Designing a minibinder against a peptidase S9 domain

An exposed strand edge poses two chemical problems: its backbone needs hydrogen-bond partners, and the side chains around it need a complementary surface. The target here is a peptidase S9 prolyl oligopeptidase catalytic domain-containing protein from Sphingomonadaceae.

Target sequence: MGQGIADPAKLTIAGWSYGGYAALQAQAIDPALFKAVVAIAPVTDFADRMRRSQYYSNYLIEQQRMGTGTEAEEASPSSHAAQFRAPVLMFHGTADGNVDITQAKIMQGKLEGAGKRSRLVIYDGLAHGLNDSDARADMLQQSADFLLAAGK

Starting 92-residue binder: GRVRLRPRMRELTEDEAREAIARALAEADDEIDEAVAEAFRQGLRIWDELVDEDGDPDSAKGLLLIGDRAFIIIERPDGSARYYELTFEVLN

Here is the predicted structure of the unmutated complex.
């Protein structure tokens, strides 16, 4: 269709935590819009996150954001990997106590299983904030290199 | 030959952010060169500094790059949000 050829992907999105969720889910909703997606410590699978959060004080907040049952599955980027078109770069620390690294691993597995371009960079020993200057510099550089490669 | 950029940031209202993003999408092409990649790197650096200042672990924090302009969005759990626009001046 001539309109699809004339509508190039113009938008690159990056997000951290729930912003990472938003970045991934936006790709699922409108896959033709994005050139590249970077998700840092992302929430990706609401069923998994809700199971982990039911013992934490933020459970009601998470329930409002994610819904339950079928709503949670439909709102989860991990349930829509087949719809992705842009390459996805993810970063996650192994000691993240806020968003468990299983969120990124689930997403990586779903994208790989759907034949989509994706990469997960893991920082051993880092928590949700990725508080290490070398890791942060690496993340910035890998993100820029990733975008440049995606433009080719 | 490394591209050097000077970032400039301004805070936007929600309506201003919607308008600025729409305009950026209308004006941008899809070309990604070293200047666009460097704008992304600088935007992520500035966004990382803002994330440290925000302090709320439940805030949703994101960056949009459209052409060589970037938009930072920080949305708190109560639904309130802050929006910033980044533009970049090429230096020699």
């Amino acid at each position: 269709m001539g309109q699809g050829i004339a509508d190039p992907a113009k938008l690159t999105i990056a997000g951290w935590s729930y912003g990472g969720y938003a970045a991934l889910q936006a790709q699922a909703i409108d896959p033709a819009l994005f050139k590249a997606v970077v998700a840092i410590a992302p929430v990706t699978d609401f069923a998994d996150r809700m199971r982990r959060s039911q013992y934490y004080s933020n459970y009601l907040i998470e329930q409002q954001r994610m819904g339950t049952g079928t709503e949670a599955e439909e709102a989860s980027p991990s349930s829509h990997a087949a719809q992705f078109r842009a390459p996805v770069l993810m970063f996650h620390g192994t000691a993240d106590g806020n968003v468990d690294i299983t969120q990124a691993k689930i997403m990586q597995g779903k994208l790989e299983g759907a034949g989509k371009r994706s990469r997960l960079v893991i920082y051993d020993g880092l928590a949700h904030g990725l508080n290490d200057s070398d890791a942060r510099a690496d993340m910035l550089q890998q993100s820029a290199d990733f975008l440049l490669a995606a433009g080719k | 030959g490394r591209v050097r950029l000077r970032p400039r940031m301004r805070e936007l209202t929600e309506d201003e952010a919607r308008e600025a993003i729409a305009r950026a999408l209308a004006e941008a092409d899809d070309e990604i060169d070293e200047a666009v990649a460097e704008a992304f790197r600088q935007g992520l650096r500035i966004w990382d500094e803002l994330v440290d200042e925000d302090g709320d672990p439940d805030s949703a924090k994101g960056l949009l790059l459209i052409g060589d302009r970037a938009f930072i969005i920080i949305e708190r759990p109560d639904g309130s949000a802050r929006y910033y626009e980044l533009t970049f001046e090429v230096l020699n």

All structures and binding outcomes here are computed, not measured. Initially, the binder's second strand pairs with target Thr12, Ala14 and Trp16, while its second helix lies against the target helix bearing Arg136 and Leu140. Each step makes replacements in the running best binder.

Problem 1. Is Asp33Glu+Glu34Lys+Pro57Ser+Ser59Tyr a predicted improvement over the starting design?

Solution. No, it is a large setback, with no reliable pose. All four original residues only graze the target. Losing a rigid proline or adding a bulky tyrosine may disturb the loop before the pairing strand, but the contacts do not settle the cause.

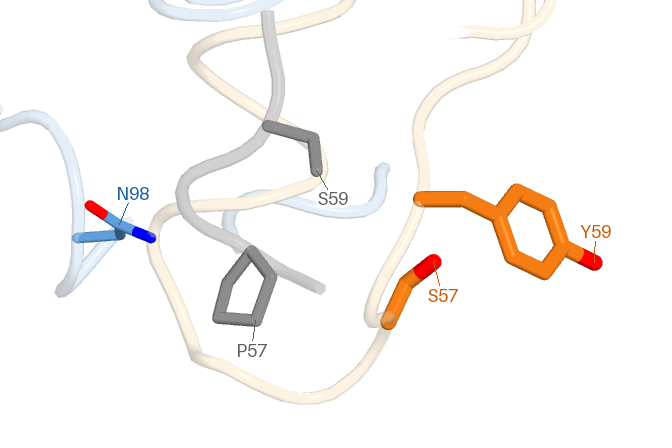
Ser59Tyr+Pro57Ser overlaid on the earlier pose near target Asn98, with old side chains gray, new ones orange and target residues blue. Only one of the repeated predictions is pictured each time, with dashes for its possible hydrogen bonds; a bond that most other predictions lack is treated as absent in the text.

Problem 2. Does Phe40Gln+Leu44Trp+Trp47Ile+Pro77Gln impair predicted binding?

Solution. Yes, severely, and the binder cannot be placed with confidence. Its Phe40 originally rests against target Val38 and Leu147, Leu44 against target Leu140, and Trp47 against target Trp16 and Ile40. Reshaping this hydrophobic face probably matters more than losing the peripheral Pro77.

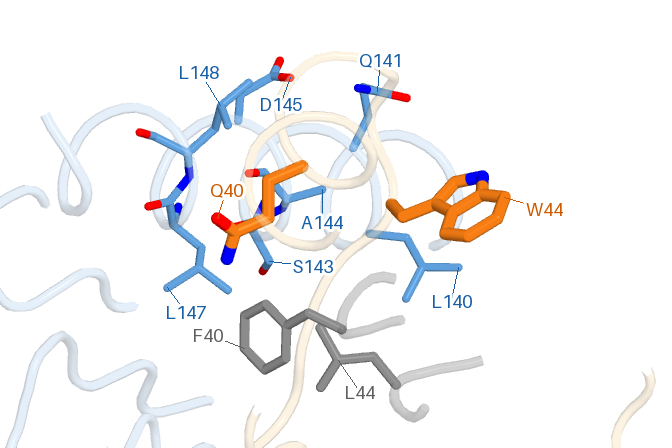
Leu44Trp+Phe40Gln overlaid on the earlier pose, with target Leu140, Ser143 and Leu147.

Problem 3. Before Phe40Arg+Asp48Ser goes on the order sheet, is it expected to hurt binding?

Solution. Yes, badly, leaving no dependable pose. The binder gives up both the aromatic packing of Phe40 and the salt bridge from Asp48 to target Arg136. Either loss could matter in this background.

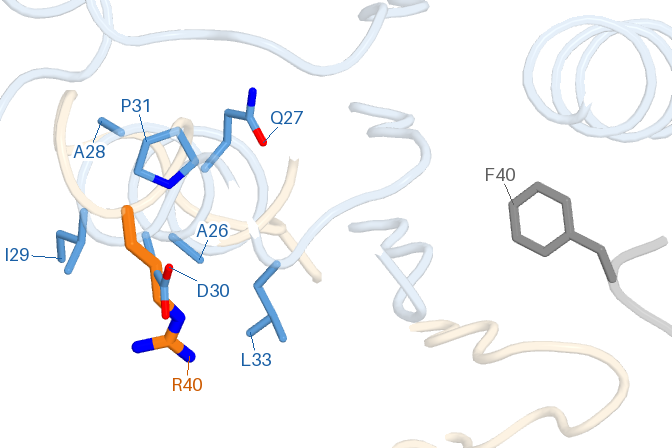
Phe40Arg overlaid on the earlier pose, with target Gln27, Ile29 and Asp30.

Problem 4. Is Leu25Asn+Ala28Asn+Arg45Lys+Pro57Ala predicted to improve on the running best?

Solution. No, it falls far behind. Binder Asn25 only brushes target Leu11, where leucine packs. Asn28 and Ala57 hydrogen-bond to target Lys10 and Ser17 respectively, and Lys45 still meets target Leu140. The polar contacts may not repay the lost hydrophobic one.

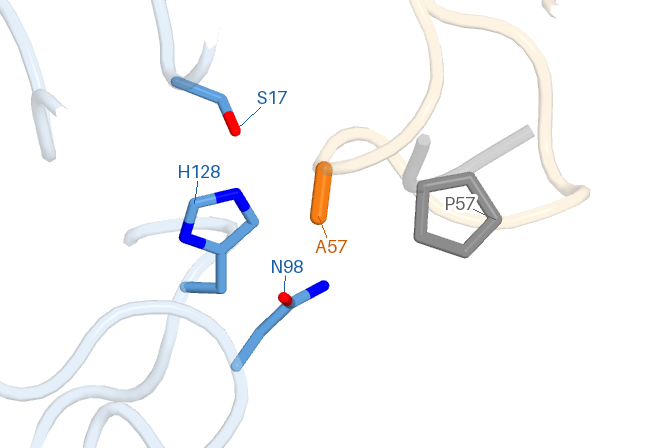
Pro57Ala beside target Ser17, Asn98 and His128.

Problem 5. Does Arg18Gln+Gly62Ile impair modelled binding?

Solution. No, it improves it, and both replacements are carried forward. Binder Gly62 has no side chain to offer, whereas Ile62 nestles against target Ile13 and Gly19, and its branched shape suits a strand. Binder position 18 makes no lasting contact either way, so isoleucine is the likelier contributor, though it is not tested alone.

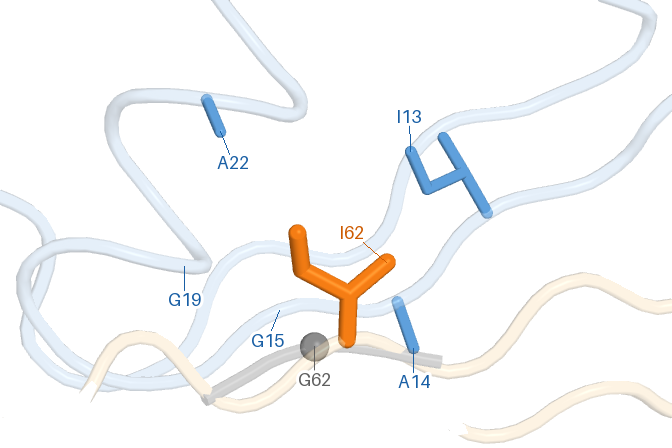
Gly62Ile beside target Ile13, Gly19 and Ala22.

Problem 6. Before ordering Ala28Glu+Ala60Ser, should we expect binding to suffer?

Solution. No, it is essentially neutral, and the running best stands. Binder Glu28 loses a backbone hydrogen bond to target Lys10, and the more polar Ser60 loosens contact with target Tyr18. Renewed packing by binder Ile32 and Phe40 may compensate.

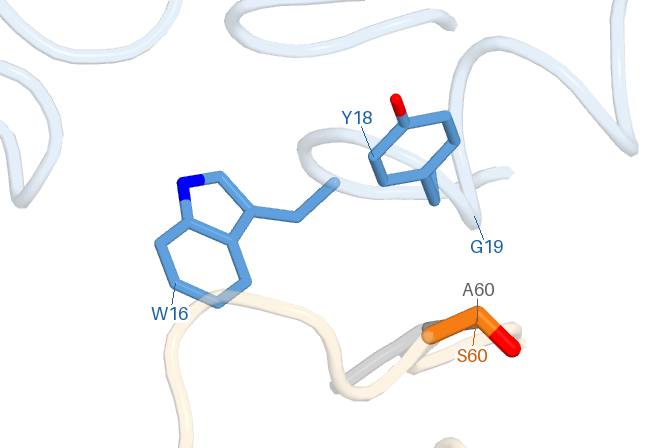
Ala60Ser beside target Trp16, Tyr18 and Gly19.

Problem 7. Is Asp30Asn+Ala37Tyr a computed improvement?

Solution. No, it is on par and is not kept. Binder Asn30 adds a hydrogen bond to target Lys35, and Tyr37 bonds to target Gln141 and Asp145. Losses elsewhere, including the salt bridge from binder Asp52 to target Arg136, may cancel these gains.

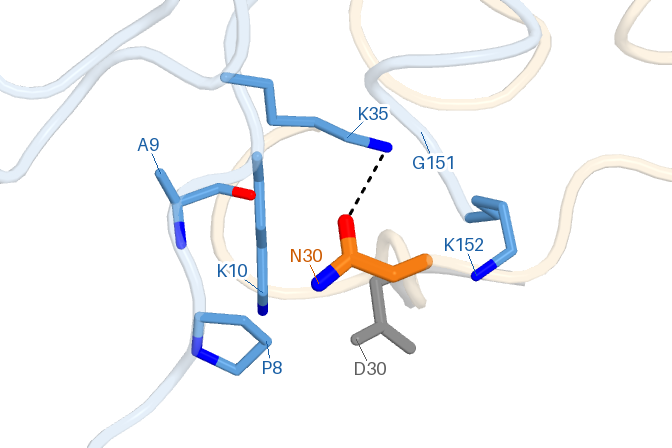
Asp30Asn beside target Pro8, Lys10 and Lys35.

Problem 8. Does Asp48Ile+Leu64Met weaken predicted binding?

Solution. Yes, greatly, and the binder adopts a different pose. Isoleucine cannot reproduce aspartate's salt bridge to target Arg136 and ends up near target Leu11. Binder position 64 trades target Ile13 for Ala14. Either replacement could drive the rearrangement.

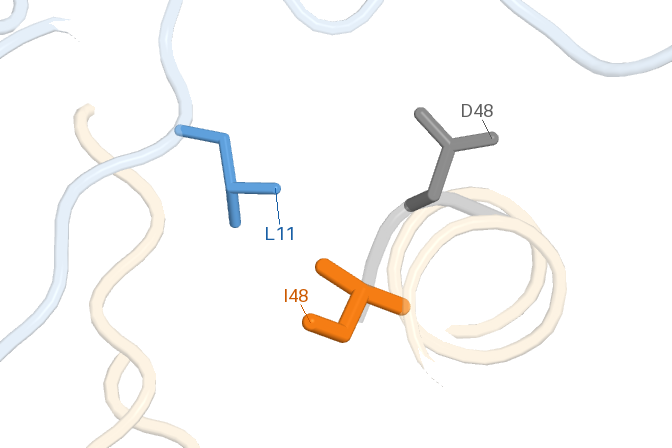
Asp48Ile near target Leu11, with the old binder overlaid on the new pose.

Problem 9. If we order Pro57Ala+Leu63Gly, is binding expected to suffer?

Solution. Yes, it suffers. Binder Ala57 loses the backbone hydrogen bond to target Ser17, while Gly63 stays paired with target Ala14. Both replacements make the backbone more flexible, which may raise the cost of holding the loop and strand in place.

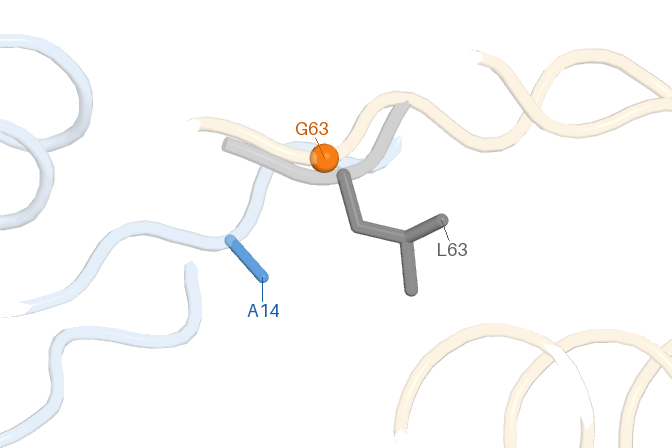
Leu63Gly beside target Ala14.

Problem 10. Is Arg8Phe+Phe40Arg+Asp48Ser+Ser80Thr a predicted improvement over the running best?

Solution. Yes, and all four are carried forward. Binder Arg40 gives up packing against target Leu148, Ser48 loses the salt bridge to target Arg136, and positions 8 and 80 make no steady contact. Meanwhile, binder Pro57 gains packing against target Asn98, and binder Asp58 a backbone hydrogen bond to target Arg65.

Phe40Arg+Asp48Ser fares badly in step 3, so context matters. Perhaps Ile62 now secures the binder, or the accompanying replacements help its fold; the contacts cannot tell us.

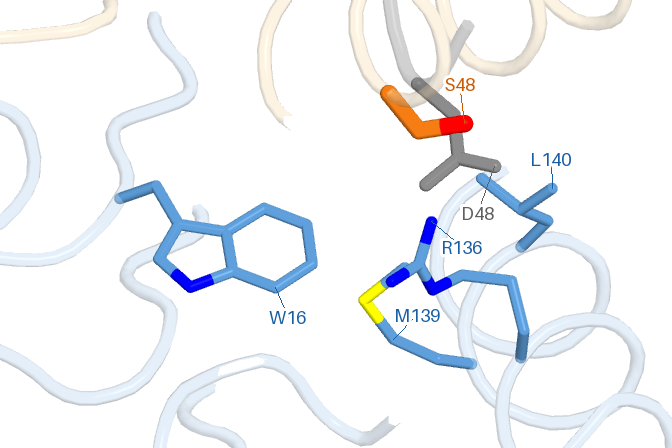
Asp48Ser beside target Trp16, Arg136 and Leu140.

Problem 11. Does Trp47Phe+Ser48Asp+Val51Ala+Ile62Val impair computed binding?

Solution. Yes, it does. Binder Phe47 keeps target Ala14 but loses Gly15, Trp16 and Ile40, and binder Ala51 no longer reaches target Trp16. Val62 retains its partners. Asp48 restores the salt bridge to target Arg136, apparently too little to offset the smaller hydrophobic side chains.

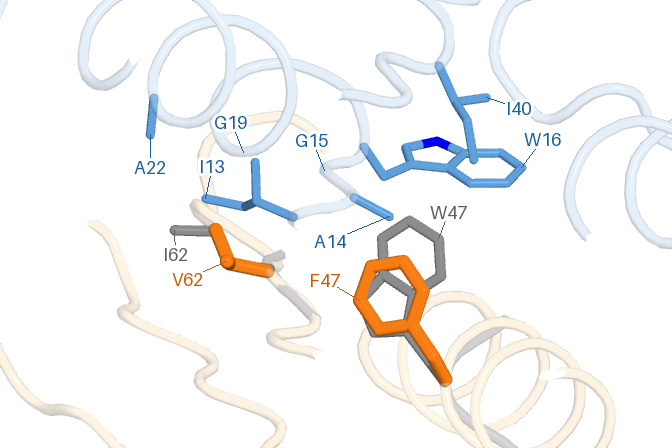
Ile62Val+Trp47Phe beside target Ile13, Ala14, Trp16 and Ile40.

Problem 12. Before Ala28Gln+Ile62Leu is ordered, is it predicted to hurt binding?

Solution. Yes, badly, and the pose shifts. Binder Gln28 loses a faint contact with target Lys10, and Leu62 reaches target Ile13 but no longer Gly19. Leucine matches isoleucine in size but branches farther from the backbone, so shape may matter here.

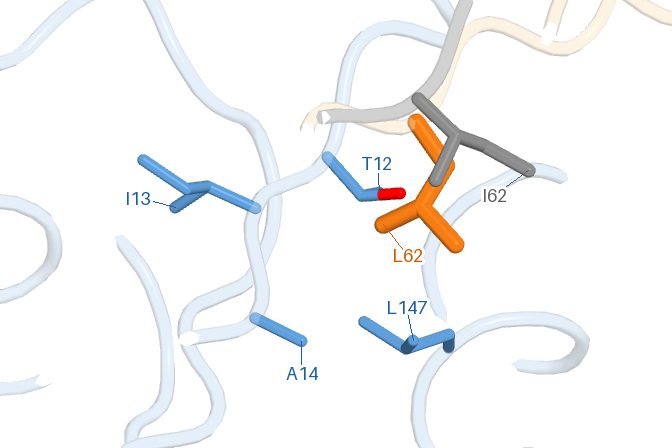
Ile62Leu near target Thr12, Ile13 and Ala14, with the old binder overlaid on the new pose.

Problem 13. Is Ser48Tyr+Ile62Val a modelled improvement?

Solution. No, it is far worse, and no trustworthy pose emerges. Tyrosine may crowd target Trp16, Arg136 and Leu140, which serine only skims. Valine preserves its contacts in step 11, making tyrosine the stronger suspect, although both valine variants lose ground.

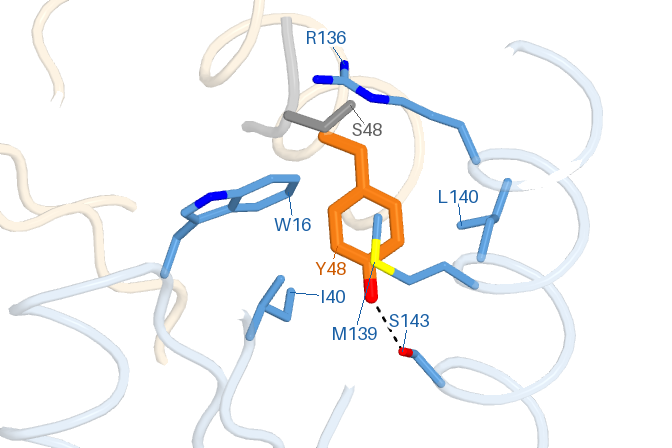
Ser48Tyr with target Trp16, Arg136 and Leu140.

Problem 14. Does Gly43Ala+Ala60Met impair predicted binding?

Solution. No, it improves it, giving a new running best. Binder Ala60 packs only against target Tyr18, whereas the long, flexible methionine also reaches target Gly19 and Ala22. Binder Ala43, like glycine, makes no lasting contact but may steady its helix. Either or both could help.

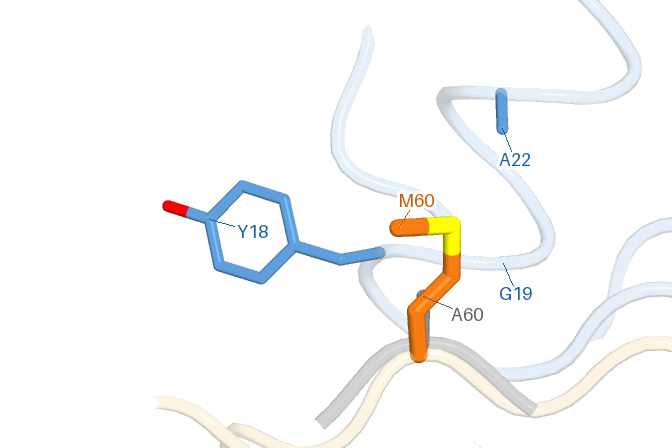
Ala60Met beside target Tyr18, Gly19 and Ala22.

Problem 15. Before Leu64Ala+Leu65Lys joins the order sheet, is it expected to hurt binding?

Solution. Yes, severely, with no reliable placement. Binder Leu64 covers target Leu11 and Ile13, while Leu65 both pairs with and packs against target Thr12. Shortening one and charging the other probably strips hydrophobic support from the paired strands.

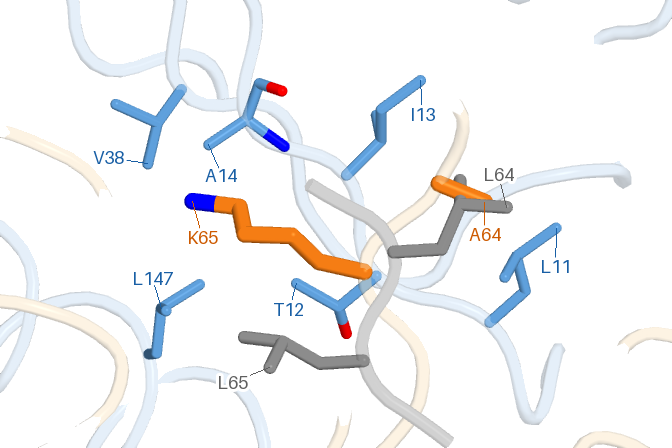
Leu65Lys+Leu64Ala overlaid on the earlier pose, with target Leu11, Thr12 and Ile13.

Problem 16. Is Ser48Ala+Ser59Val predicted to beat the running best?

Solution. No, it is a step backward. Binder Ala48 remains in light contact around target Arg136, while Val59 loses serine's glancing contact with target Trp16, Ser17 and Tyr18. A branched side chain may suit this loop poorly, but such small contact changes explain little.

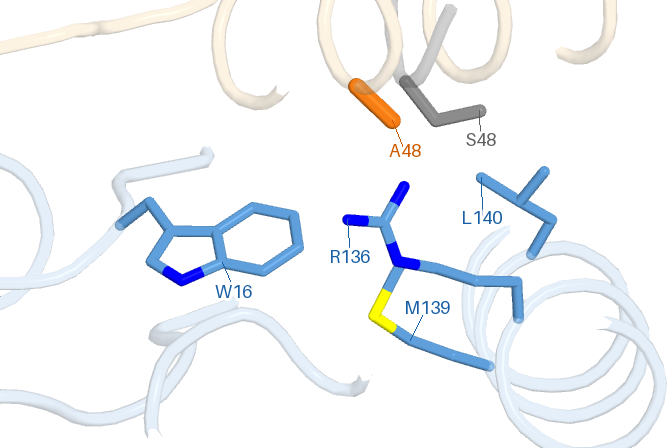
Ser48Ala beside target Trp16, Arg136, Met139 and Leu140.

Problem 17. Does Trp47Asn+Leu65His impair modelled binding?

Solution. Yes, greatly, and the pose becomes uncertain. Small, polar asparagine is unlikely to span target Ala14, Gly15, Trp16 and Ile40 as tryptophan does, and histidine may fit target Thr12 less well than leucine.

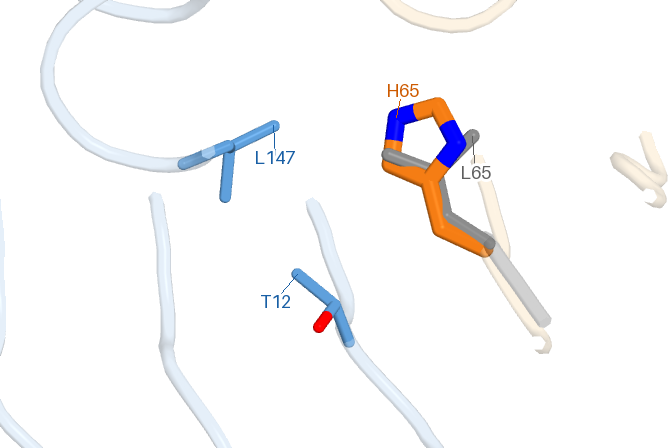
Leu65His overlaid on the earlier pose, with target Thr12 and Leu147.

The overall best comes from step 14 and carries Arg8Phe+Arg18Gln+Phe40Arg+Gly43Ala+Asp48Ser+Ala60Met+Gly62Ile+Ser80Thr. It is predicted to bind far better than the start, with a confidently modelled interface.

Final sequence: GRVRLRPFMRELTEDEAQEAIARALAEADDEIDEAVAEARRQALRIWSELVDEDGDPDSMKILLLIGDRAFIIIERPDGTARYYELTFEVLN

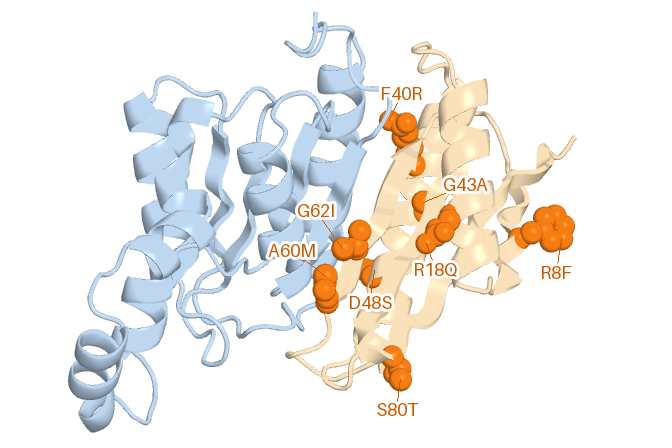
The final complex, with the target pale blue, the binder pale orange and side chains that differ from the start as orange spheres.

The predictions favor a binder strand whose residues 61, 63 and 65 pair with the backbone of target Trp16, Ala14 and Thr12. They favor hydrophobic side chains along it: a long methionine at 60, isoleucine at 62, and leucines at 63 to 65. On the binder's helix they favor the broad ring of Trp47, supported by Leu44 and Val51, with Asp52 facing target Arg136. Serine at 48 and arginine at 40 are acceptable only in some backgrounds.

The predictions disfavor shrinking these hydrophobic anchors or making them polar, placing bulk at binder position 48, and disturbing the binder's Pro57 and Ser59. Added polar contacts do not reliably help. Because every step combines replacements, these preferences at single positions remain inferences.